Mutations in a minibinder against a tail assembly chaperone

The target is a tail assembly chaperone: MGKFEFRKHGILLDIEGVQVTVPATVEYAKRLEDAGEKMRAFGAQLKEEKDVEKGIDFMLDILDDLLGEDVVDAITAERDVDIYDCLDLVMYISQEVQTYHAERANSYKKPVPRSTQPSAPMAQAAVENRAARRARERAERRRK

The starting 90-residue minibinder is: SEYRRASQEALKQIFKIIVGFILGAPAKILAKDIKELKKLLKEFIEAYENIKDEKEKERLKKWFKYRKMFVEQFIAYFEKELKKVEEAEQ

Folding the sequences together gives this model.
């Protein structure tokens, strides 16, 4: 017999086959804003070139907060990601959250298709596989 | 040094643009900020080319190539994302 499922209050993301539901709440929108503030602070404090190399770790910490460590580990287990991939993911999350709220403002109408395709592909970097490090302390990535 | 300052300004601008996308800035503001990033990239390239100490210039060559490619990739990425924002607005 089928289980009853509440129609859920999450925004479904699909990141190269890894599916995660993030909350569709004001609290989550505030977490996105907080992530933006942290990114601004990190950028304003960049003084040396080694700070750029730490950018991947910083961005993966942002993504851990937004998606959960298990999701980030799954995303990074099969491929190395660079800072460009991390920024693409943050912007994908932001776009989907904004689209969701725009669609609920227009809830009488048929849905505008949500993006179900992550914009994954731009990275040129061969990077170390962060999944191994980050799984020990929670997956890691290095740029070359 | 002028090289290091120019490099850091470009990276700061990258993070500023990212925050703009996250906070839902209007497409006009994003476009202006991307244009500024392109200007900062040109200034960064000029700062590297103007390094007079050839030993220092050679030491920085690998970093310069990496940072230049990094900024160029972000510009291309931001322009694609800007198109999505423009389409959503109109």
């Amino acid at each position: 017999m089928g289980k009853f499922e509440f129609r859920k209050h999450g925004i479904l993301l699909d990141i190269e086959g890894v599916q995660v539901t993030v909350p569709a709440t004001v609290e989550y929108a505030k977490r996105l804003e907080d992530a933006g503030e942290k990114m601004r602070a990190f950028g304003a404090q960049l003084k040396e070139e080694k700070d750029v190399e730490k950018g991947i770790d910083f961005m993966l910490d942002i993504l851990d907060d937004l998606l959960g460590e298990d999701v980030v580990d799954a995303i990074t287990a099969e491929r190395d990601v660079d800072i460009y991939d991390c920024l693409d993911l943050v912007m994908y999350i932001s776009q989907e959250v904004q689209t969701y709220h725009a669609e609920r403002a227009n809830s009488y109408k048929k849905p505008v298709p949500r993006s179900t395709q992550p914009s994954a592909p731009m990275a040129q970097a061969a990077v170390e596989n962060r999944a191994a490090r980050r799984a020990r302390e929670r997956a890691e990535r290095r740029r070359k | 040094s002028e090289y290091r300052r120019a490099s850091q300004e470009a990276l700061k601008q990258i993070f500023k643009i990212i925050v703009g996308f996250i906070l839902g800035a209007p497409a006009k503001i994003l476009a202006k900020d991307i244009k500024e990033l392109k200007k900062l990239l040109k200034e960064f390239i000029e700062a590297y080319e103007n390094i007079k100490d050839e030993k220092e210039k050679e030491r920085l060559k690998k970093w310069f190539k990496y940072r230049k490619m990094f900024v160029e990739q972000f510009i291309a990425y931001f322009e694609k994302e800007l198109k999505k924002v423009e389409e959503a607005e109109q």

All structures and binding effects described here come from computation, and none has been measured.

Trial 1 combines R4K in the binder's first helix with Q73L in its third, and predicted binding is essentially unchanged. Neither design can be placed reliably on the target, so there are no contacts to compare. The starting design remains the parent sequence, the best so far and the basis for the next trial.

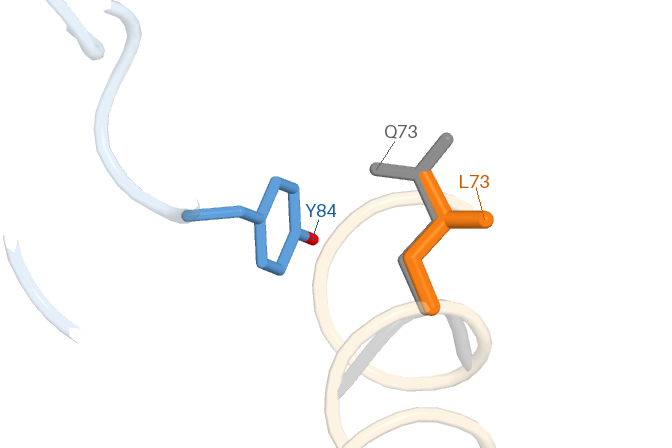
Q73L near target Tyr84, with the old side chain gray, the new one orange and target residues blue, as in every close-up. Here and below, any dashes link polar atoms that lie close in one sampled model; the discussion ignores those that don't recur across predictions.

Trial 2, Q8I in helix 1, is predicted to boost binding greatly. With Gln8 the binder's placement is uncertain, whereas Ile8 rests against a target loop at Leu46, Lys47 and Glu48. A branched hydrocarbon probably suits the leucine and the nonpolar stems of its charged neighbors better than an amide does. Q8I joins the parent sequence.

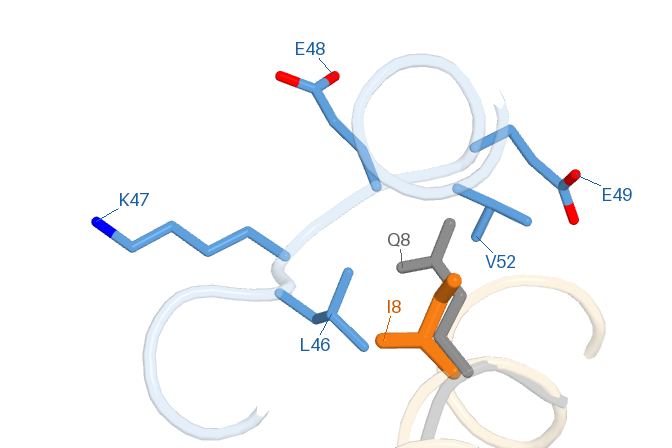
Q8I with target Leu46, Lys47, Glu48, Glu49 and Val52.

Trial 3, I22N farther along helix 1, is computed to be strongly unfavorable. Ile22 lies against Leu32 and Gly36 of a target helix, and with Asn22 the complex no longer has a reliable arrangement. Glycine leaves room for a side chain to nestle against a helix, and a polar amide is likely a poor filler beside leucine. Ile22 stays.

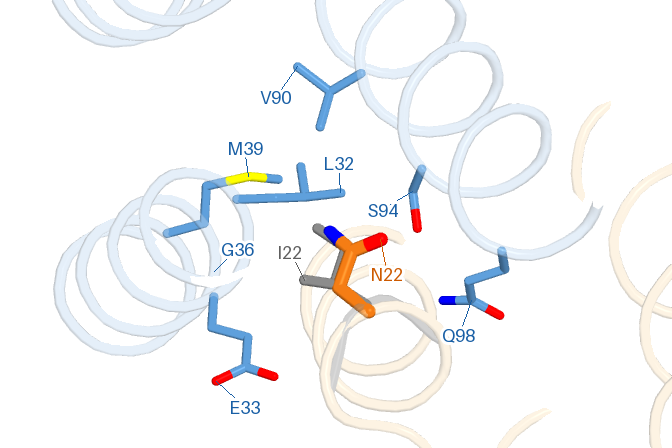
I22N with target residues including Leu32, Glu33, Gly36 and Met39.

In trial 4, Y77A in helix 3 is predicted to boost binding. Tyr77 leans on target Met91, while Ala77 makes no lasting contact with the target. That loss does not explain the gain, although removing a bulky ring might let nearby side chains settle better. Y77A is carried forward.

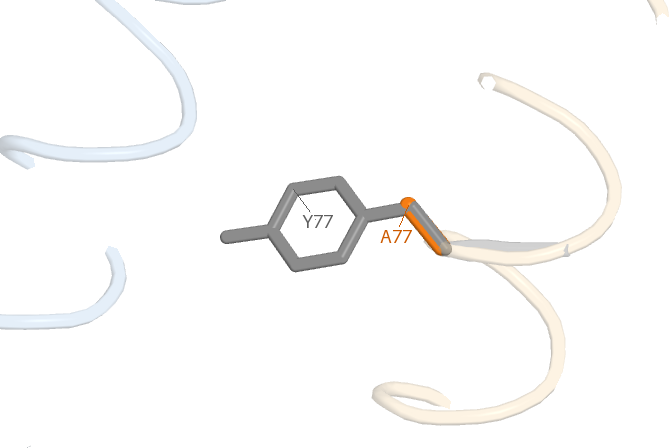
Y77A, with no target residue close enough to be drawn.

Trial 5 makes R4E near the start of helix 1, with no appreciable computed effect. Arg4 only grazes target Glu49. Glu4 hydrogen-bonds to that residue's backbone but also brings like charges together, and the two effects may cancel. The parent sequence keeps Arg4.

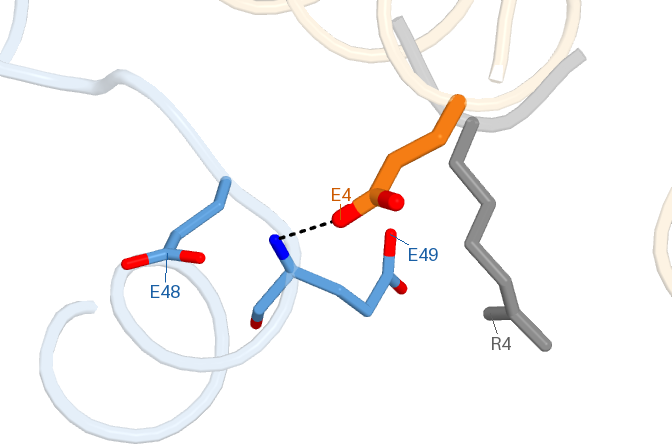
R4E beside target Glu48 and Glu49.

Trial 6 pairs W63Q with F70R, both in helix 3, and is computed to be favorable. Trp63 touches target Pro121 and Ala123, whereas Gln63 has no persistent partner on the target. Phe70 sits against target Tyr84 and Gln117. Arg70 still lies along Tyr84, hydrogen-bonds to its backbone and forms salt bridges with target Asp82, Asp85 and Asp88. A positive charge in this acidic cluster is a plausible source of the gain, but neither mutation is tested alone. Both enter the parent sequence.

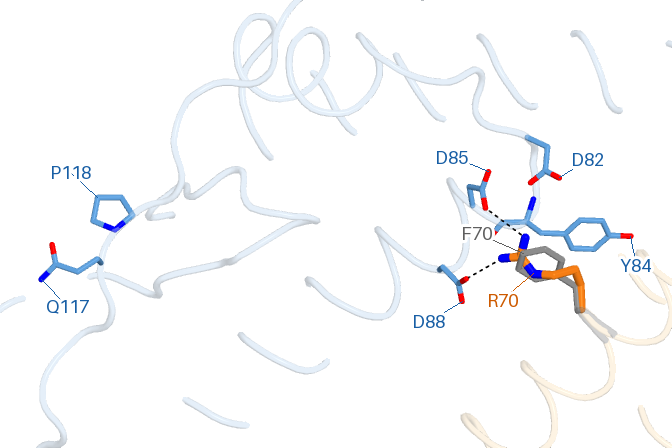
F70R with target Asp82, Tyr84, Asp85, Asp88, Gln117 and Pro118.

Trial 7, F74I in helix 3, leaves predicted binding about level. Phe74 covers target Tyr84, Leu87 and Asp88, while the smaller Ile74 only brushes Tyr84 and Asp88. Binder Leu11 also loses contact with Tyr84. The ring's fuller packing appears dispensable, but without a gain the mutation is not kept.

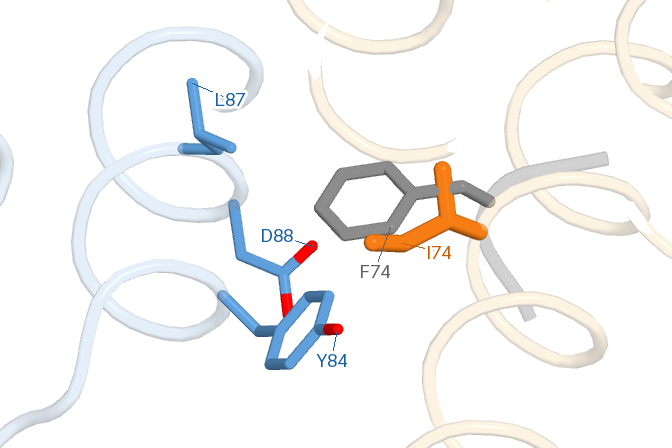
F74I with target Tyr84, Leu87 and Asp88.

Trial 8 joins F15N in helix 1 with E81L in helix 3, and the pair is computed to be neutral. Phe15 occupies a hydrophobic patch of target Met39, Phe42, Gly43, Leu46, Met59, Ile83 and Leu87. Asn15 retains packing only with Leu87 and hydrogen-bonds to the Met39 backbone. Leu81, like Glu81, touches target Met91 and Gln95, but gives up the hydrogen bond to Gln95. The contacts do not explain why these losses cost so little. Neither mutation is adopted.

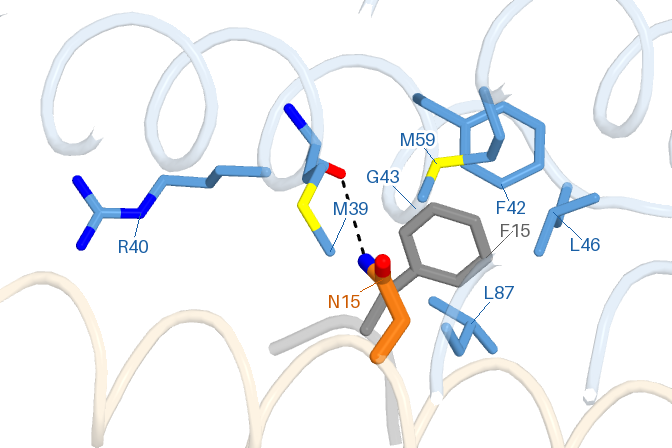
F15N with target residues including Met39, Phe42, Leu46, Met59 and Leu87.

In trial 9, I18L in helix 1 makes little difference to predicted binding. Ile18 meets target Leu87 and Met91, and Leu18 also reaches Met39 and Val90. Around Met91, binder Phe74 and Ala77 gain contact as binder Phe21 and Glu81 lose it, suggesting that the packing is merely redistributed. Ile18 remains.

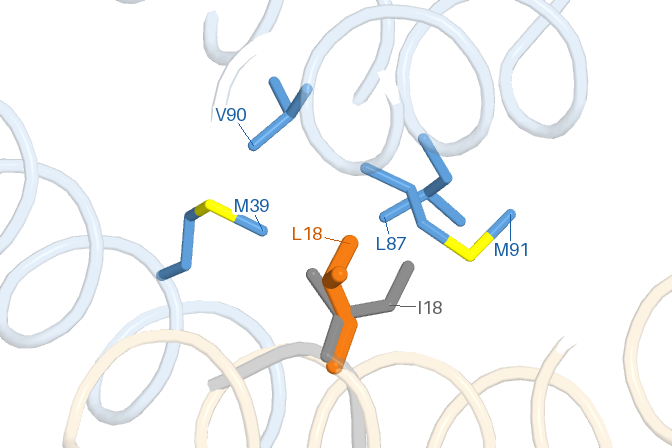
I18L with target Met39, Leu87, Val90 and Met91.

Trial 10, I14K in helix 1, is predicted neither to boost nor to diminish binding. Ile14 skims target Tyr84 and Leu87, while Lys14 lies against Leu87 and forms a salt bridge with Asp88. Binder Phe21 gains packing with target Ser94, Gln95 and Gln98, but binder Leu11 and Phe74 draw away from Tyr84, and Phe74 from Leu87 too. These losses may offset the new bridge, whose aspartate already pairs with binder Arg70. The mutation is set aside.

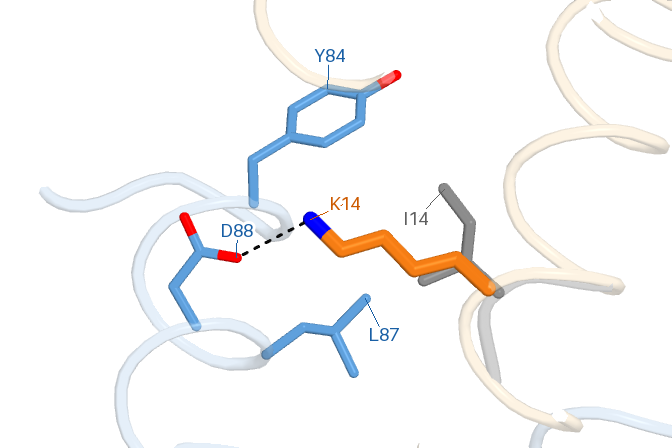
I14K with target Tyr84, Leu87 and Asp88.

Trial 11 introduces R4L, and computed binding holds steady. Leucine, like arginine, makes only glancing contact with target Glu49, so the positive charge seems to contribute little there. The parent sequence is unchanged.

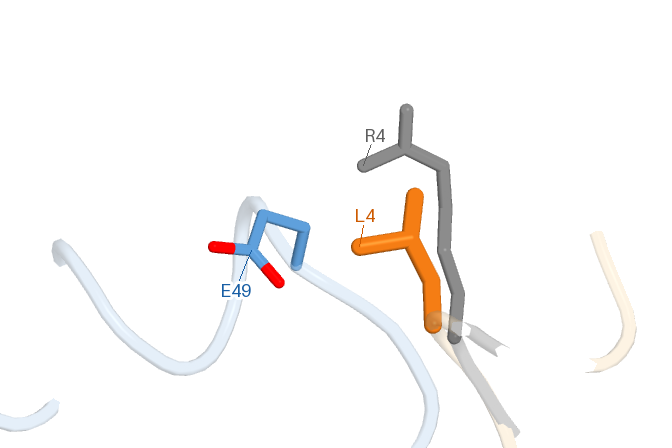
R4L beside target Glu49.

Trial 12 combines F15L and I18E in helix 1, with no clear shift in predicted binding. Of the target patch around Phe15, Leu15 keeps Met39, Phe42 and Leu87. Glu18 preserves the contacts of Ile18 with target Leu87 and Met91, adds Met39 and is modelled with a hydrogen bond to the Met91 backbone. Binder Ile22 also reaches Met39. These additions may compensate for a smaller side chain at position 15 and a charge in nonpolar surroundings. The pair is not carried forward.

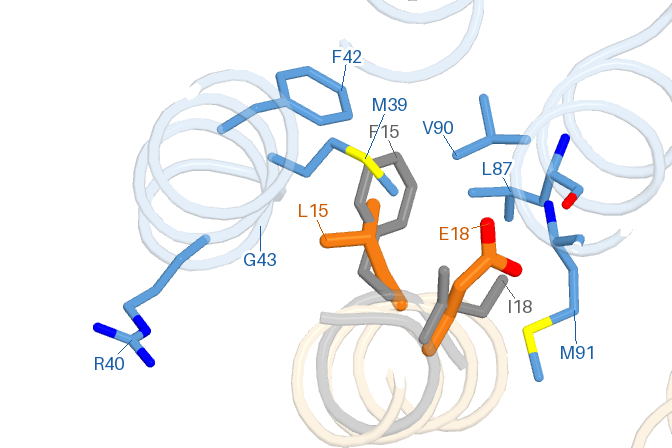
F15L and I18E with target residues including Met39, Phe42, Leu87 and Met91.

Trial 13, L23V in helix 1 with F78Q in helix 3, is computed to be neutral. Leu23 rests on target Glu33, whereas the shorter Val23 just reaches Glu37 and Arg40. Gln78 maintains the contact of Phe78 with target Met91, suggesting that a ring is not required there. Binder Leu11 and Phe74 lose their packing with target Tyr84, and Phe74 with Leu87, at no evident net cost. Both mutations are dropped.

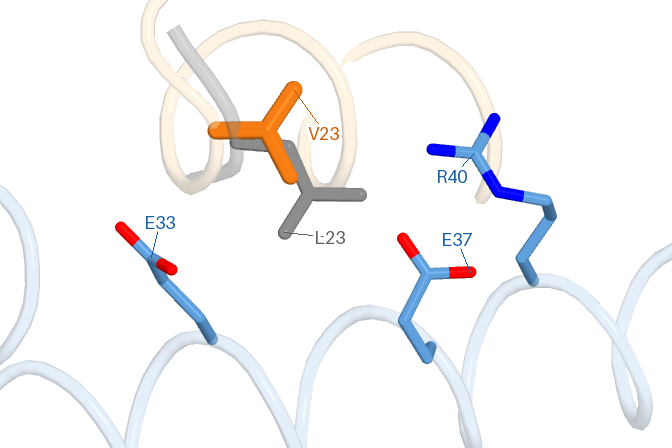
L23V with target Glu33, Glu37 and Arg40.

With F74Y in trial 14, predicted binding stays about the same. Phe74 packs against target Tyr84, Leu87 and Asp88. Tyr74 keeps the Tyr84 packing and hydrogen-bonds to Asp88 and to the backbones of Tyr84 and Asp88. These bonds may only repay the cost of removing water from the polar groups. Phe74 is retained.

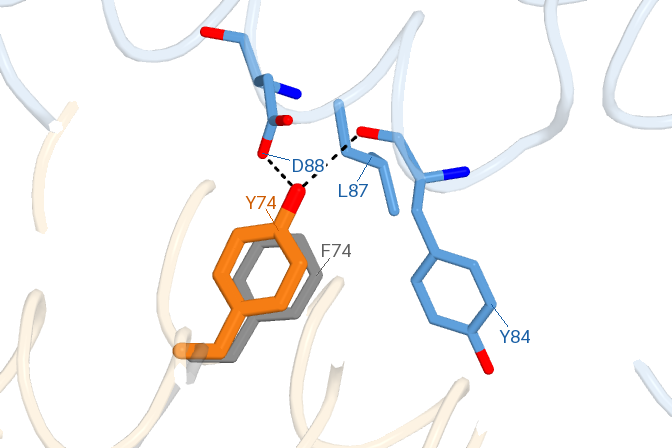
F74Y with target Tyr84, Leu87 and Asp88.

Trial 15 pairs L23Y with E81L and is computed to be neither favorable nor unfavorable. Tyr23 extends the footprint of Leu23 from target Glu33 to Gly36 and Glu37, hydrogen-bonding to the backbones of both glutamates. Leu81 again preserves packing with target Met91 and Gln95 without the hydrogen bond. The effects may cancel, or both may be small. The parent sequence stands.

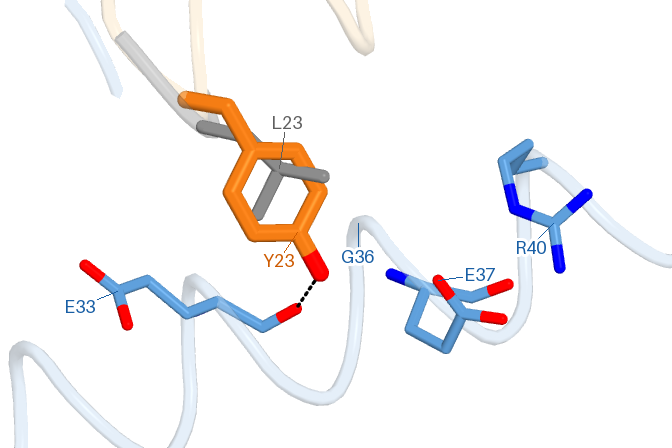
L23Y with target Glu33, Gly36, Glu37 and Arg40.

Trial 16, F21M in helix 1, has no notable effect on predicted binding. Like Phe21, Met21 touches target Met91 and hydrogen-bonds through its own backbone to Gln98, and its flexible side chain also reaches Gln95. Binder Phe74 and Ala77 gain contact with Met91, while binder Glu81 loses its packing with Met91 and Gln95. This looks like an even exchange, and Phe21 stays.

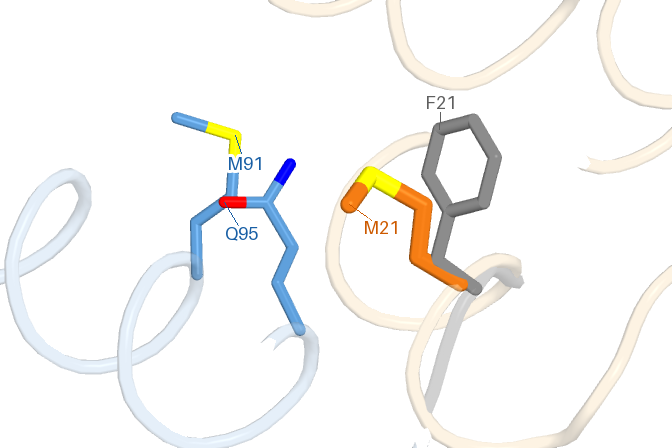
F21M with target Met91 and Gln95.

In trial 17, R4A is computed to be neutral. Ala4, like Arg4, is only marginally in contact with target Glu49, consistent with a position at the edge of the interface. The mutation is not kept.

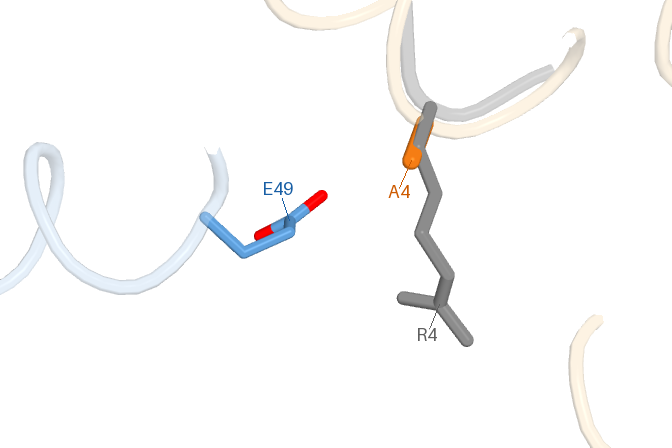
R4A beside target Glu49.

The best design is the parent sequence from trial 6, which carries Q8I, W63Q, F70R and Y77A and is predicted to bind far better than the start: SEYRRASIEALKQIFKIIVGFILGAPAKILAKDIKELKKLLKEFIEAYENIKDEKEKERLKKQFKYRKMRVEQFIAAFEKELKKVEEAEQ

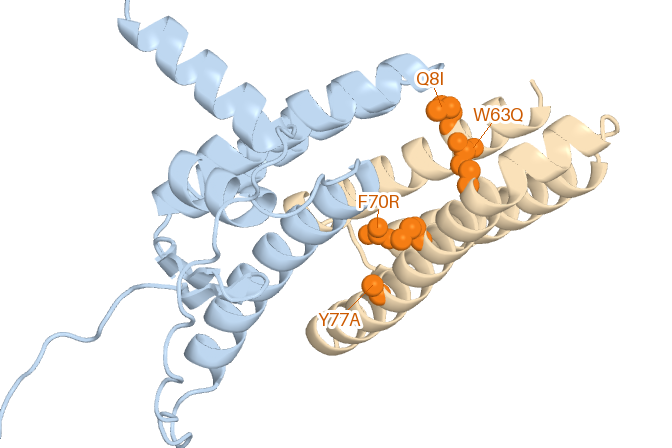
The final complex, with the target pale blue, the binder pale orange and the side chains from Q8I, W63Q, F70R and Y77A as orange spheres.

Against this target, the predictions favor a hydrophobic face on binder helix 1. The clearest evidence is for Ile8, against the target's Leu46 loop, and Ile22, against target Leu32 and Gly36; a polar amide fares much worse at either position. Between them, binder Leu11, Phe15, Ile18 and Val19 cover the target surface around Met39, Leu46 and Leu87, although positions 15 and 18 tolerate polar replacements in the combinations tried.

On helix 3, the predictions favor Arg70 facing target Asp82, Asp85 and Asp88, together with Gln63, and a small alanine over tyrosine at position 77. Binder Tyr66 and Arg67 flank target Tyr84 and pair with Asp82 and Glu49, respectively, but neither is varied. Binder positions 4, 14, 21, 23, 74, 78 and 81 accept the replacements tried with little predicted change, even where hydrogen bonds or a salt bridge appear. The main things to avoid are polar amides at positions 8 and 22 and a bulky ring at position 77.